Q: What surface does this antibody Fv cover on the DUF1059 domain-containing protein from Acidobacteriota?

The target: MLCFMRRFTMARVLYCNDLVPGCTFEARGDSDEEILAEFADHVSTAHGMANISDGVMEMVCKAIHEEVRVRSRAAGA

The starting Fv: VH: QVQLQQSGAELVRPGTSVKVSCKASGYTSVLEYIEWIKQRPGQGLEWIGVILLSSGFTNYNEKFRVKATLTADKSSSTAYMQLSSLTSDDSAVYFCARDDYHYWGQGTLVTVSA VL: DIVMTQAAPSVPVTPGESVSISCRSSKSYLNIYGYDLIFWFLQRPGQSPQVLIYRASQRASGVPDRFSGSGSGTAFTLRISRVEAEDVGVYYCMQSTQFPYTFGSGTRLEIK

The two are predicted to dock like this:
């Protein structure tokens, strides 16, 4: 699972919009488990889904993107 | 309570396309999905792929990625599978399923004959 | 792809006896929460498959307790105690931990 080399921390993000068009929620974290926990809480409160089945969970995991955090680099000035 | 009703049997010629439907009733989840499974006569089961009805998000078995196209109409809770460039190897019963396979459609027989 | 192997293509059984059906996976994977995502299905003649067991050992709703699943890692077993005539059909195992999901080749249960 270790896929980054140097310089950047490989953060992960899940866009709710990719699964529920029109929803602007994003879940971010350092692990898929953290992102899934944030997403589960979001869909429970915003979309009325009290539980996520195993099938939905596997699909959500496949929708998670890796994100390169370039803008957080310090400017020289 | 959830029921999956599939479209009727198809008798088609090689080289043509066919579109099978799977309509869900009792659908209430924002993250509803349909999986498709192939069974050739007297043979086992093969997973084709899955589609999320809300967004059209899909994942395919690479074996079927060119053969099958999954689409959905979320307003009617209907998933579709189009099979292209049909050959005799495509003759099978095609099932849809959802909710960790707790619900299955009745199957759609596709027969490809010269 | 994960290969699911059911070594026995058929198993004869006398009603009232118990039987075990084996399934092995080519890899051992757990989902993010540490479950073996292994299913067992029964397909009766002329019918759609029905789920009997999910997560290797959990019975689906409405499935009698004479059906039980066990195993972990790469080796899984479906046990049917006190077999009844209605249990005739083909039993499939399936993994859903990694796309593409894959089925075993099936084991036919036949009443002697």
């Amino acid at each position: 699972m270790l896929c980054f080399m140097r310089r950047f921390t490989m953060a992960r993000v899940l866009y709710c919009n990719d699964l529920v068009p029109g929803c602007t929620f994003e879940a971010r974290g350092d692990s898929d488990e953290e992102i899934l926990a944030e997403f589960a809480d979001h869909v429970s409160t915003a979309h009325g889904m009290a539980n996520i089945s195993d099938g939905v969970m596997e699909m959500v995991c496949k929708a998670i993107h890796e994100e390169v955090r370039v803008r957080s680099r310090a400017a020289g000035a | 309570q959830v029921q999956l009703q599939q479209s009727g049997a198809e008798l088609v010629r090689p080289g043509t396309s066919v579109k099978v439907s799977c309509k869900a009733s009792g659908y209430t989840s924002v993250l509803e999905y349909i999986e498709w499974i192939k069974q050739r006569p007297g043979q086992g089961l093969e997973w084709i792929g899955v589609i999320l009805l809300s967004s059209g998000f899909t994942n395919y078995n690479e074996k079927f990625r060119v053969k099958a196209t999954l689409t959905a109409d979320k307003s009617s809770s209907t998933a579709y599978m189009q099979l292209s460039s049909l050959t005799s190897d495509d003759s099978a019963v095609y099932f849809c399923a959802r909710d960790d396979y707790h619900y299955w459609g009745q199957g759609t027989l596709v027969t490809v004959s010269a | 792809d994960i290969v699911m192997t059911q070594a026995a293509p058929s198993v004869p059984v006398t009603p009232g006896e118990s039987v075990s059906i084996s399934c092995r996976s080519s890899k051992s994977y757990l989902n993010i929460y540490g479950y073996d995502l292994i299913f067992w299905f029964l397909q009766r003649p002329g019918q759609s498959p029905q789920v009997l067991i999910y997560r290797a050992s959990q019975r689906a709703s409405g499935v009698p307790d004479r059906f039980s699943g066990s195993g972990s890692g790469t080796a899984f077993t479906l046990r049917i105690s006190r077999v009844e005539a209605e249990d005739v059909g083909v039993y499939y195992c399936m993994q859903s931990t990694q796309f593409p999901y894959t089925f075993g080749s099936g084991t036919r249960l036949e009443i002697k």

A: A mostly helical patch, with hydrophobic side chains bordered by charged ones. All structures and binding effects here are computed, not measured. HC and LC mark the binder's heavy and light chains, and unprefixed residues are the target's. Numbering runs sequentially along each chain. Each variant is made from and compared with the template, the best design so far.

Q: What are HC L52→V, HC D100→K and LC R55→Q likely to do to binding?

A: Likely diminish it greatly; no reliable complex emerges. In the template, HC L52 touches L19 and M59, HC D100 hydrogen-bonds to the D54 and G55 backbone, and LC R55 salt-bridges D54. Any of these substitutions could be responsible.

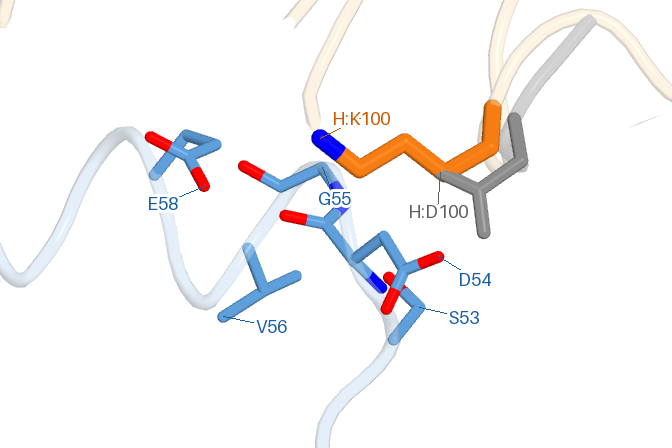
HC D100→K overlaid on the template's pose near D54 and G55, with the old side chain gray, the new orange and target residues blue. In every panel, a dashed line is a polar contact in that particular model; the text follows the consensus of the predictions, so the two can differ.

Q: Does HC L31→F improve binding, or is it a liability?

A: It's a severe predicted liability. The CDR-H1 leucine nestles among L19, F39, M49 and V56. Phenylalanine yields no dependable pose, perhaps because its ring is too large for that pocket.

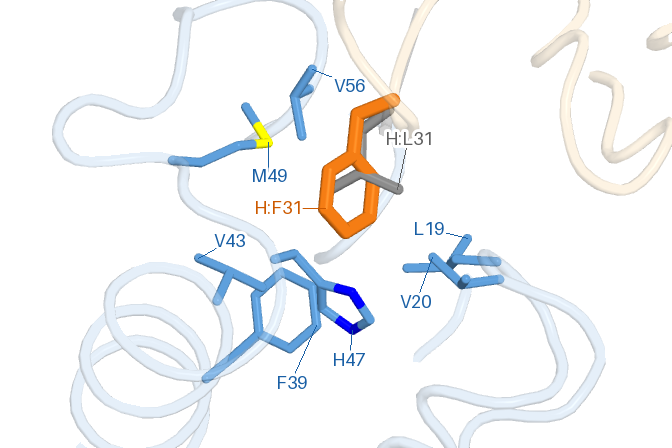
HC L31→F among L19, F39, M49 and V56.

Q: Briefly: HC D100→H and binding?

A: It's predicted to impair it badly, leaving the pose uncertain. Although this CDR-H3 aspartate sits near the like-charged D54, its backbone hydrogen bonds apparently outweigh the repulsion.

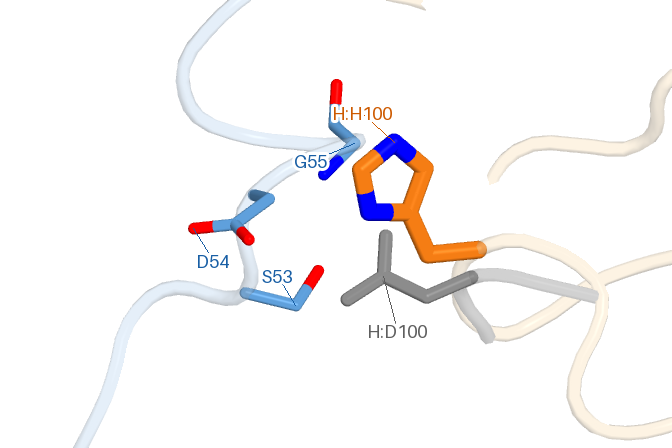
HC D100→H overlaid on the template's pose beside S53, D54 and G55.

Q: Are HC L31→E, HC F57→Y and LC Y33→R an upgrade over the template?

A: No, a large predicted downgrade, without a convincing pose. HC F57 originally meets K62 and A63, and LC Y33 meets M57. Burying a charge in HC L31's hydrophobic pocket is a plausible cause, but isn't isolated.

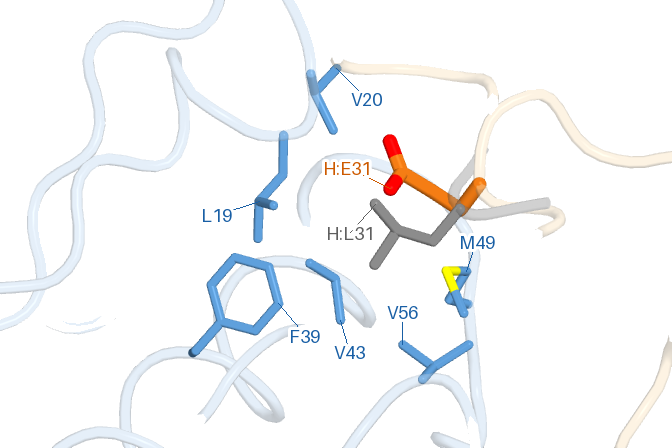
HC L31→E overlaid on the template's pose near F39, M49 and V56.

Q: Could HC S29→N boost affinity?

A: No, binding likely stays level, and the template stands. Serine grazes M49, whereas asparagine rests against it, and LC I32 gains C3. These additions apparently count for little.

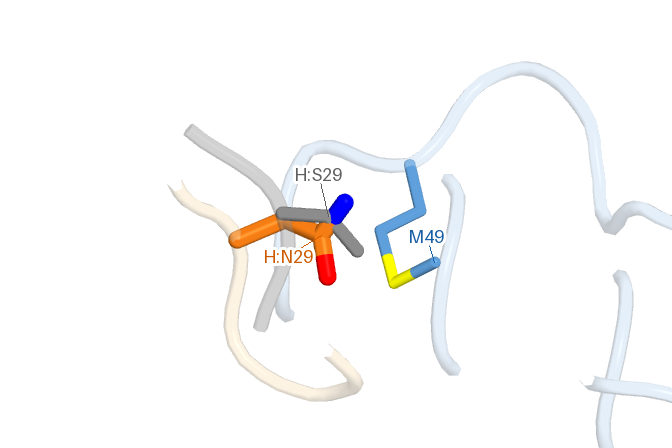
HC S29→N beside M49.

Q: What's HC S54→T likely to do to binding?

A: Likely diminish it. Both side chains hydrogen-bond from CDR-H2 to the L19 backbone, and LC F99 gains E58, so the contacts don't explain the decline.

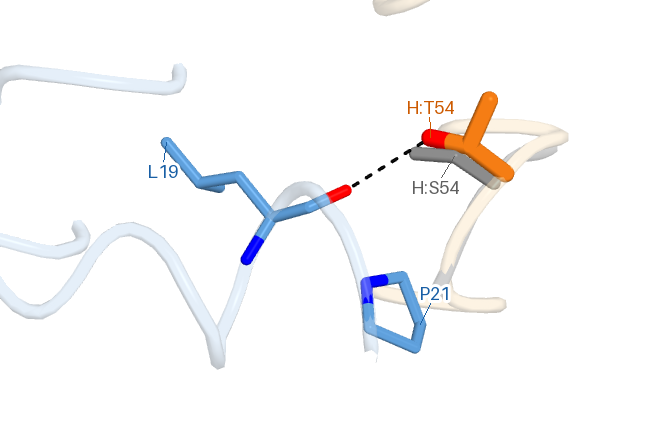
HC S54→T beside L19 and P21.

Q: Do HC S29→D and LC L37→V improve binding, or are they a liability?

A: They improve predicted binding, and both enter the template. The aspartate settles against M49, while valine keeps D54 and releases E58. LC Y35 gains a hydrogen bond to D54, and LC F99 reaches E58. The smaller valine may let its neighbors approach, though neither substitution is tested alone.

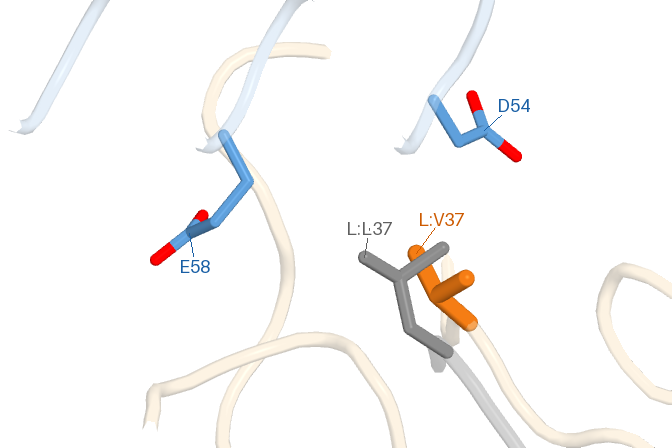
LC L37→V beside D54 and E58.

Q: Briefly: HC S55→H, HC F57→G and LC Y35→L?

A: They're expected to impair binding severely. Histidine loses serine's hydrogen bond to the D18 backbone, glycine removes a ring lying against M59, K62 and A63, and leucine cannot hydrogen-bond to D54. The binder shifts, and HC V30 leaves V20 and H47.

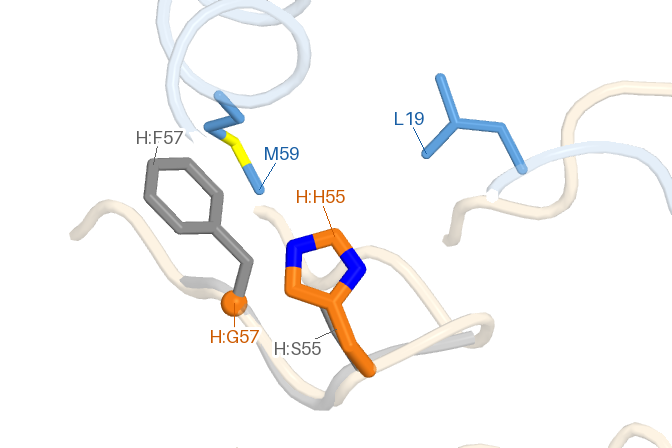
HC F57→G and HC S55→H near L19 and M59, with the old binder overlaid on the new pose.

Q: Are HC N59→D, LC N31→K and LC I32→Y an upgrade?

A: No, a predicted downgrade. Aspartate turns a K62 contact into a salt bridge, lysine reaches F4, and tyrosine trades D32, E33 and L36 for F4 and an M57 backbone hydrogen bond. However, HC S55 loses its bond to D18 and HC F57 leaves A63, which may outweigh the gains.

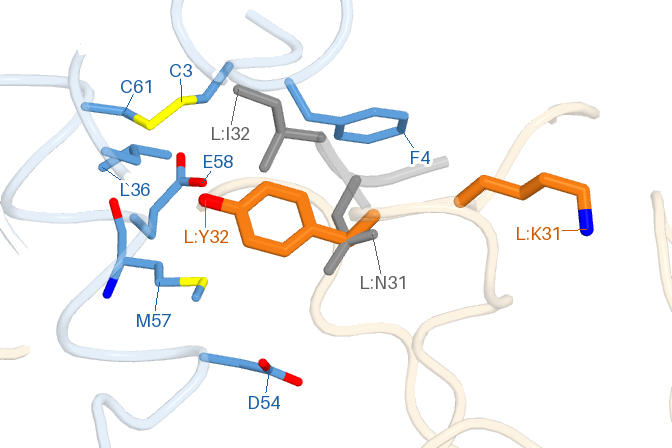
LC I32→Y and LC N31→K near F4, L36 and M57.

Q: Could HC L52→W with LC N31→I boost affinity?

A: No, the pair likely reduces it. Tryptophan keeps L19 and M59 and adds V60, while isoleucine loses faint contacts with D54 and M57. The binder moves, possibly to accommodate the indole, breaking HC S54's hydrogen bond and pulling HC F57 off K62 and A63.

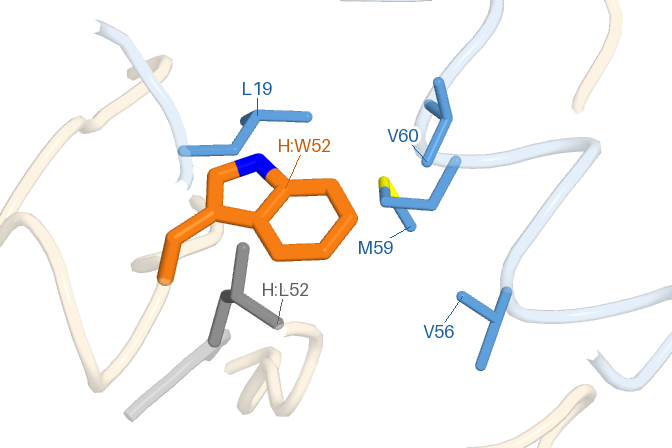
HC L52→W among L19, M59 and V60.

Q: What's LC Y33→R alone likely to do?

A: Likely enhance binding, so it joins the template. This CDR-L1 arginine retains tyrosine's M57 contact and adds a hydrogen bond to the I52 backbone, plausibly through its long reach. It probably wasn't the problem in the earlier triple variant.

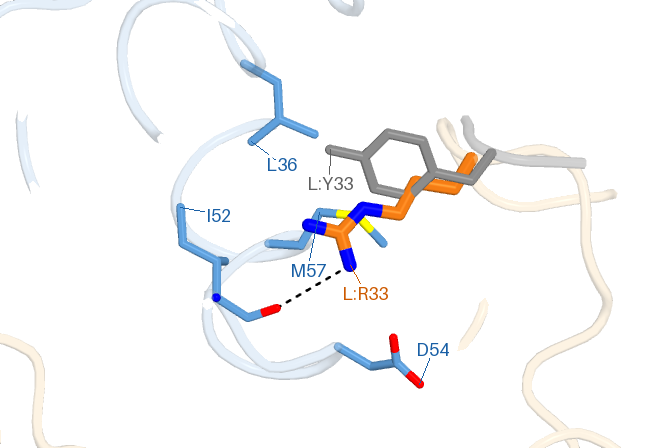
LC Y33→R near I52 and M57.

Q: Do HC V30→A and LC Y35→F help, or are they a liability?

A: They're a predicted liability. Alanine keeps H47 but falls short of V20 and M49, and phenylalanine lacks the hydroxyl that bonds to D54. A new salt bridge from LC R33 to D54 apparently doesn't compensate.

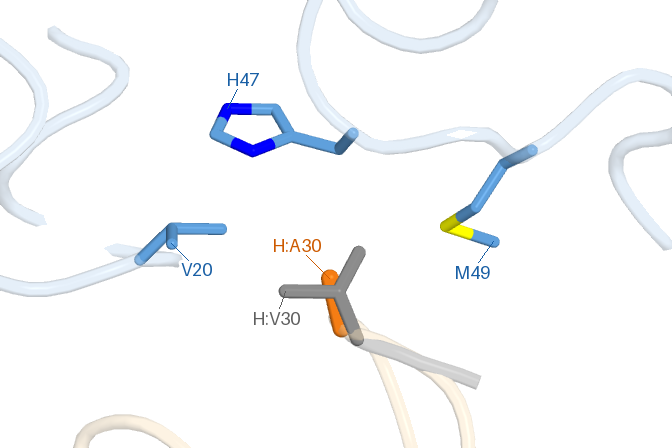
HC V30→A near V20, H47 and M49.

Q: Briefly: LC R33→Y with LC R55→S?

A: Predicted binding falls sharply, with no trustworthy pose. The substitutions remove the arginines that bond to I52 and D54. Since earlier templates dock with LC Y33, losing the LC R55 salt bridge is the likelier cause.

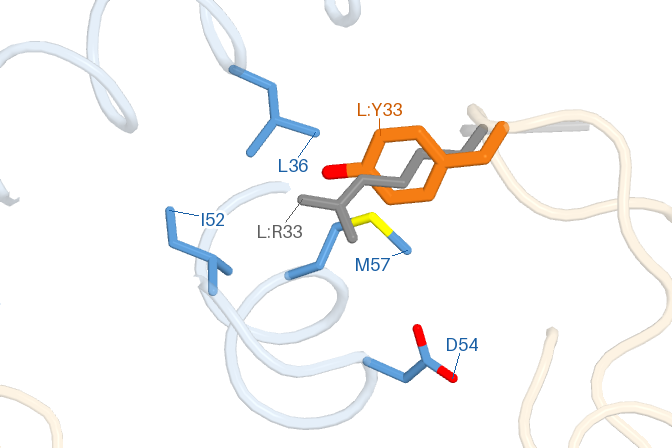
LC R33→Y overlaid on the template's pose near I52 and M57.

Q: Are HC Y33→F and LC V37→Y an upgrade?

A: No, a steep predicted downgrade. Phenylalanine keeps V56 and M59 but loses G55. Tyrosine presses against D54 and E58 where valine only brushes D54. Its bulk may unsettle the interface, since HC L52, HC F57 and HC D100 all lose contacts, but the missing HC Y33 hydroxyl could also matter.

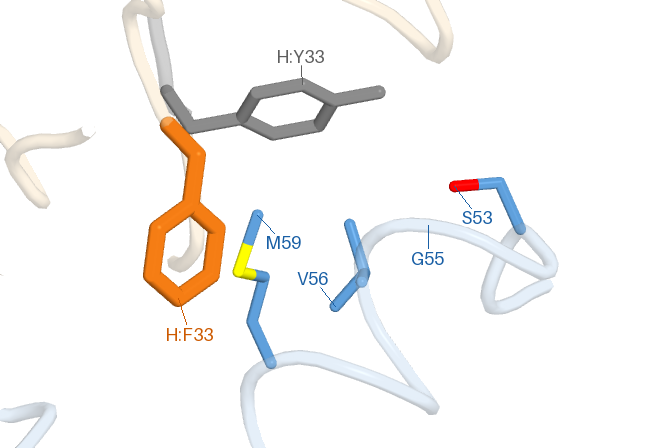
HC Y33→F beside G55, V56 and M59.

Q: Could HC L52→T with HC D100→H boost affinity?

A: No, they likely reduce it greatly, and no clear pose emerges. That histidine is already damaging alone, and the shorter, polar threonine may also cover L19 and M59 poorly.

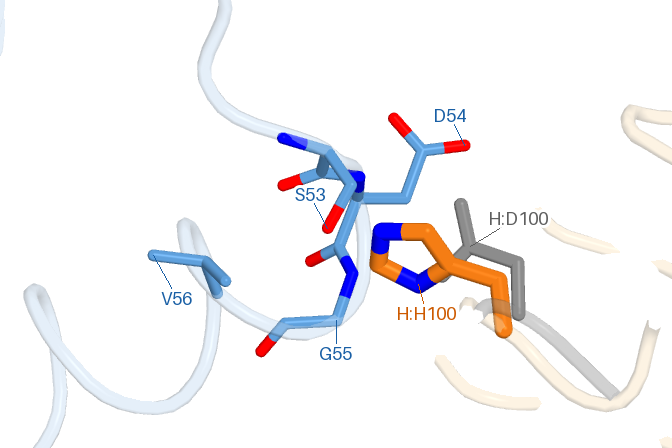
HC D100→H overlaid on the template's pose near D54 and G55.

Q: What are HC S54→A, HC T58→S and LC S96→G likely to do?

A: Likely enhance binding, and all three enter the template. Alanine gives up the L19 backbone hydrogen bond, HC position 58 stays off the target, and glycine drops a faint E58 contact. Meanwhile LC F99 gains a backbone hydrogen bond to E58, and HC F57 gains contact with M59. Glycine may let CDR-L3 adjust, but the credit can't be divided.

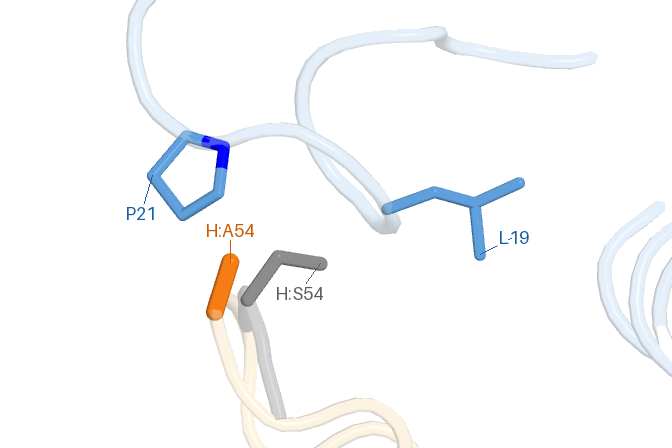
HC S54→A beside L19 and P21.

Q: Do HC V50→I and LC F99→L improve binding, or are they a liability?

A: They're a predicted liability. Isoleucine keeps M59, but leucine holds only K62, losing phenylalanine's E58 and M59 contacts. HC Y33 also leaves M59. The broad ring may span this helix better.

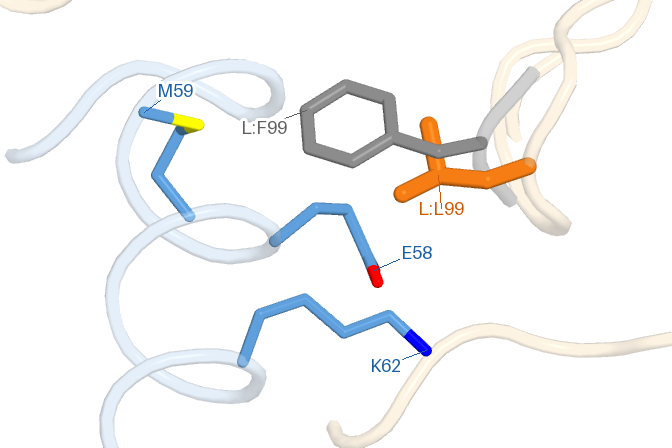
LC F99→L beside E58, M59 and K62.

Q: Briefly: HC L31→M with LC Q98→Y?

A: They impair modelled binding. Methionine keeps M49 and V56 but exchanges V20 and F39 for L19, while tyrosine swaps a glancing E58 contact for L2. Branched leucine may fit the pocket better, though either substitution could be responsible.

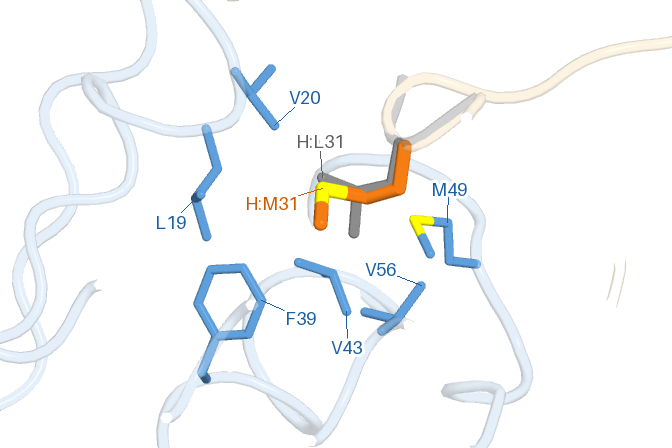
HC L31→M among L19, V20, F39 and M49.

Q: Which design comes out best?

A: The one carrying HC S29→D, HC S54→A, HC T58→S, LC Y33→R, LC L37→V and LC S96→G. It's predicted to bind far better than the start, with a confidently modelled interface.

Its sequence: VH: QVQLQQSGAELVRPGTSVKVSCKASGYTDVLEYIEWIKQRPGQGLEWIGVILLASGFSNYNEKFRVKATLTADKSSSTAYMQLSSLTSDDSAVYFCARDDYHYWGQGTLVTVSA VL: DIVMTQAAPSVPVTPGESVSISCRSSKSYLNIRGYDVIFWFLQRPGQSPQVLIYRASQRASGVPDRFSGSGSGTAFTLRISRVEAEDVGVYYCMQGTQFPYTFGSGTRLEIK

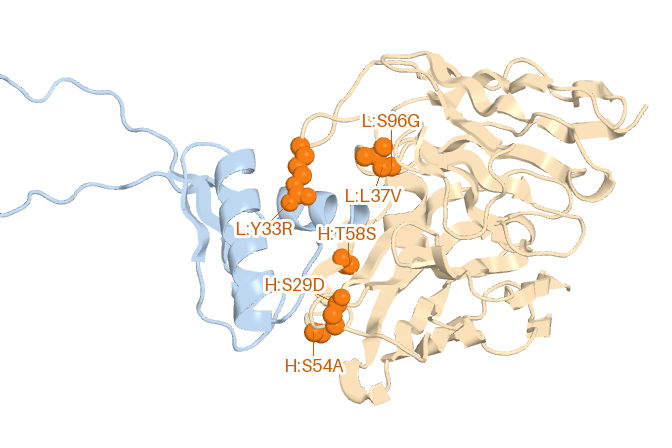
The final complex, with the target pale blue, the binder pale orange and substituted side chains as orange spheres.

Q: What does this target want from a binder?

A: The predictions favor medium-sized aliphatic side chains on the hydrophobic patch: HC V30 and HC L31 around V20 and M49, and HC L52 on L19 and M59. They favor aromatic rings at HC F57 and LC F99, over M59 and K62.

Around D54 they favor polar partners: HC D100 for the backbone, LC Y35 for a hydrogen bond and LC R55 for a salt bridge. LC R33 helps too, although its I52 bond is absent from the final model. Small residues at LC 37, LC 96 and HC 54 do well, but are seen only in combinations.

They disfavor phenylalanine at HC 31, histidine at HC 100 and threonine at HC 54, and probably charge at HC 31 or bulk at HC 52 and LC 37. Variants that gain new contacts while giving up these central ones generally fare worse.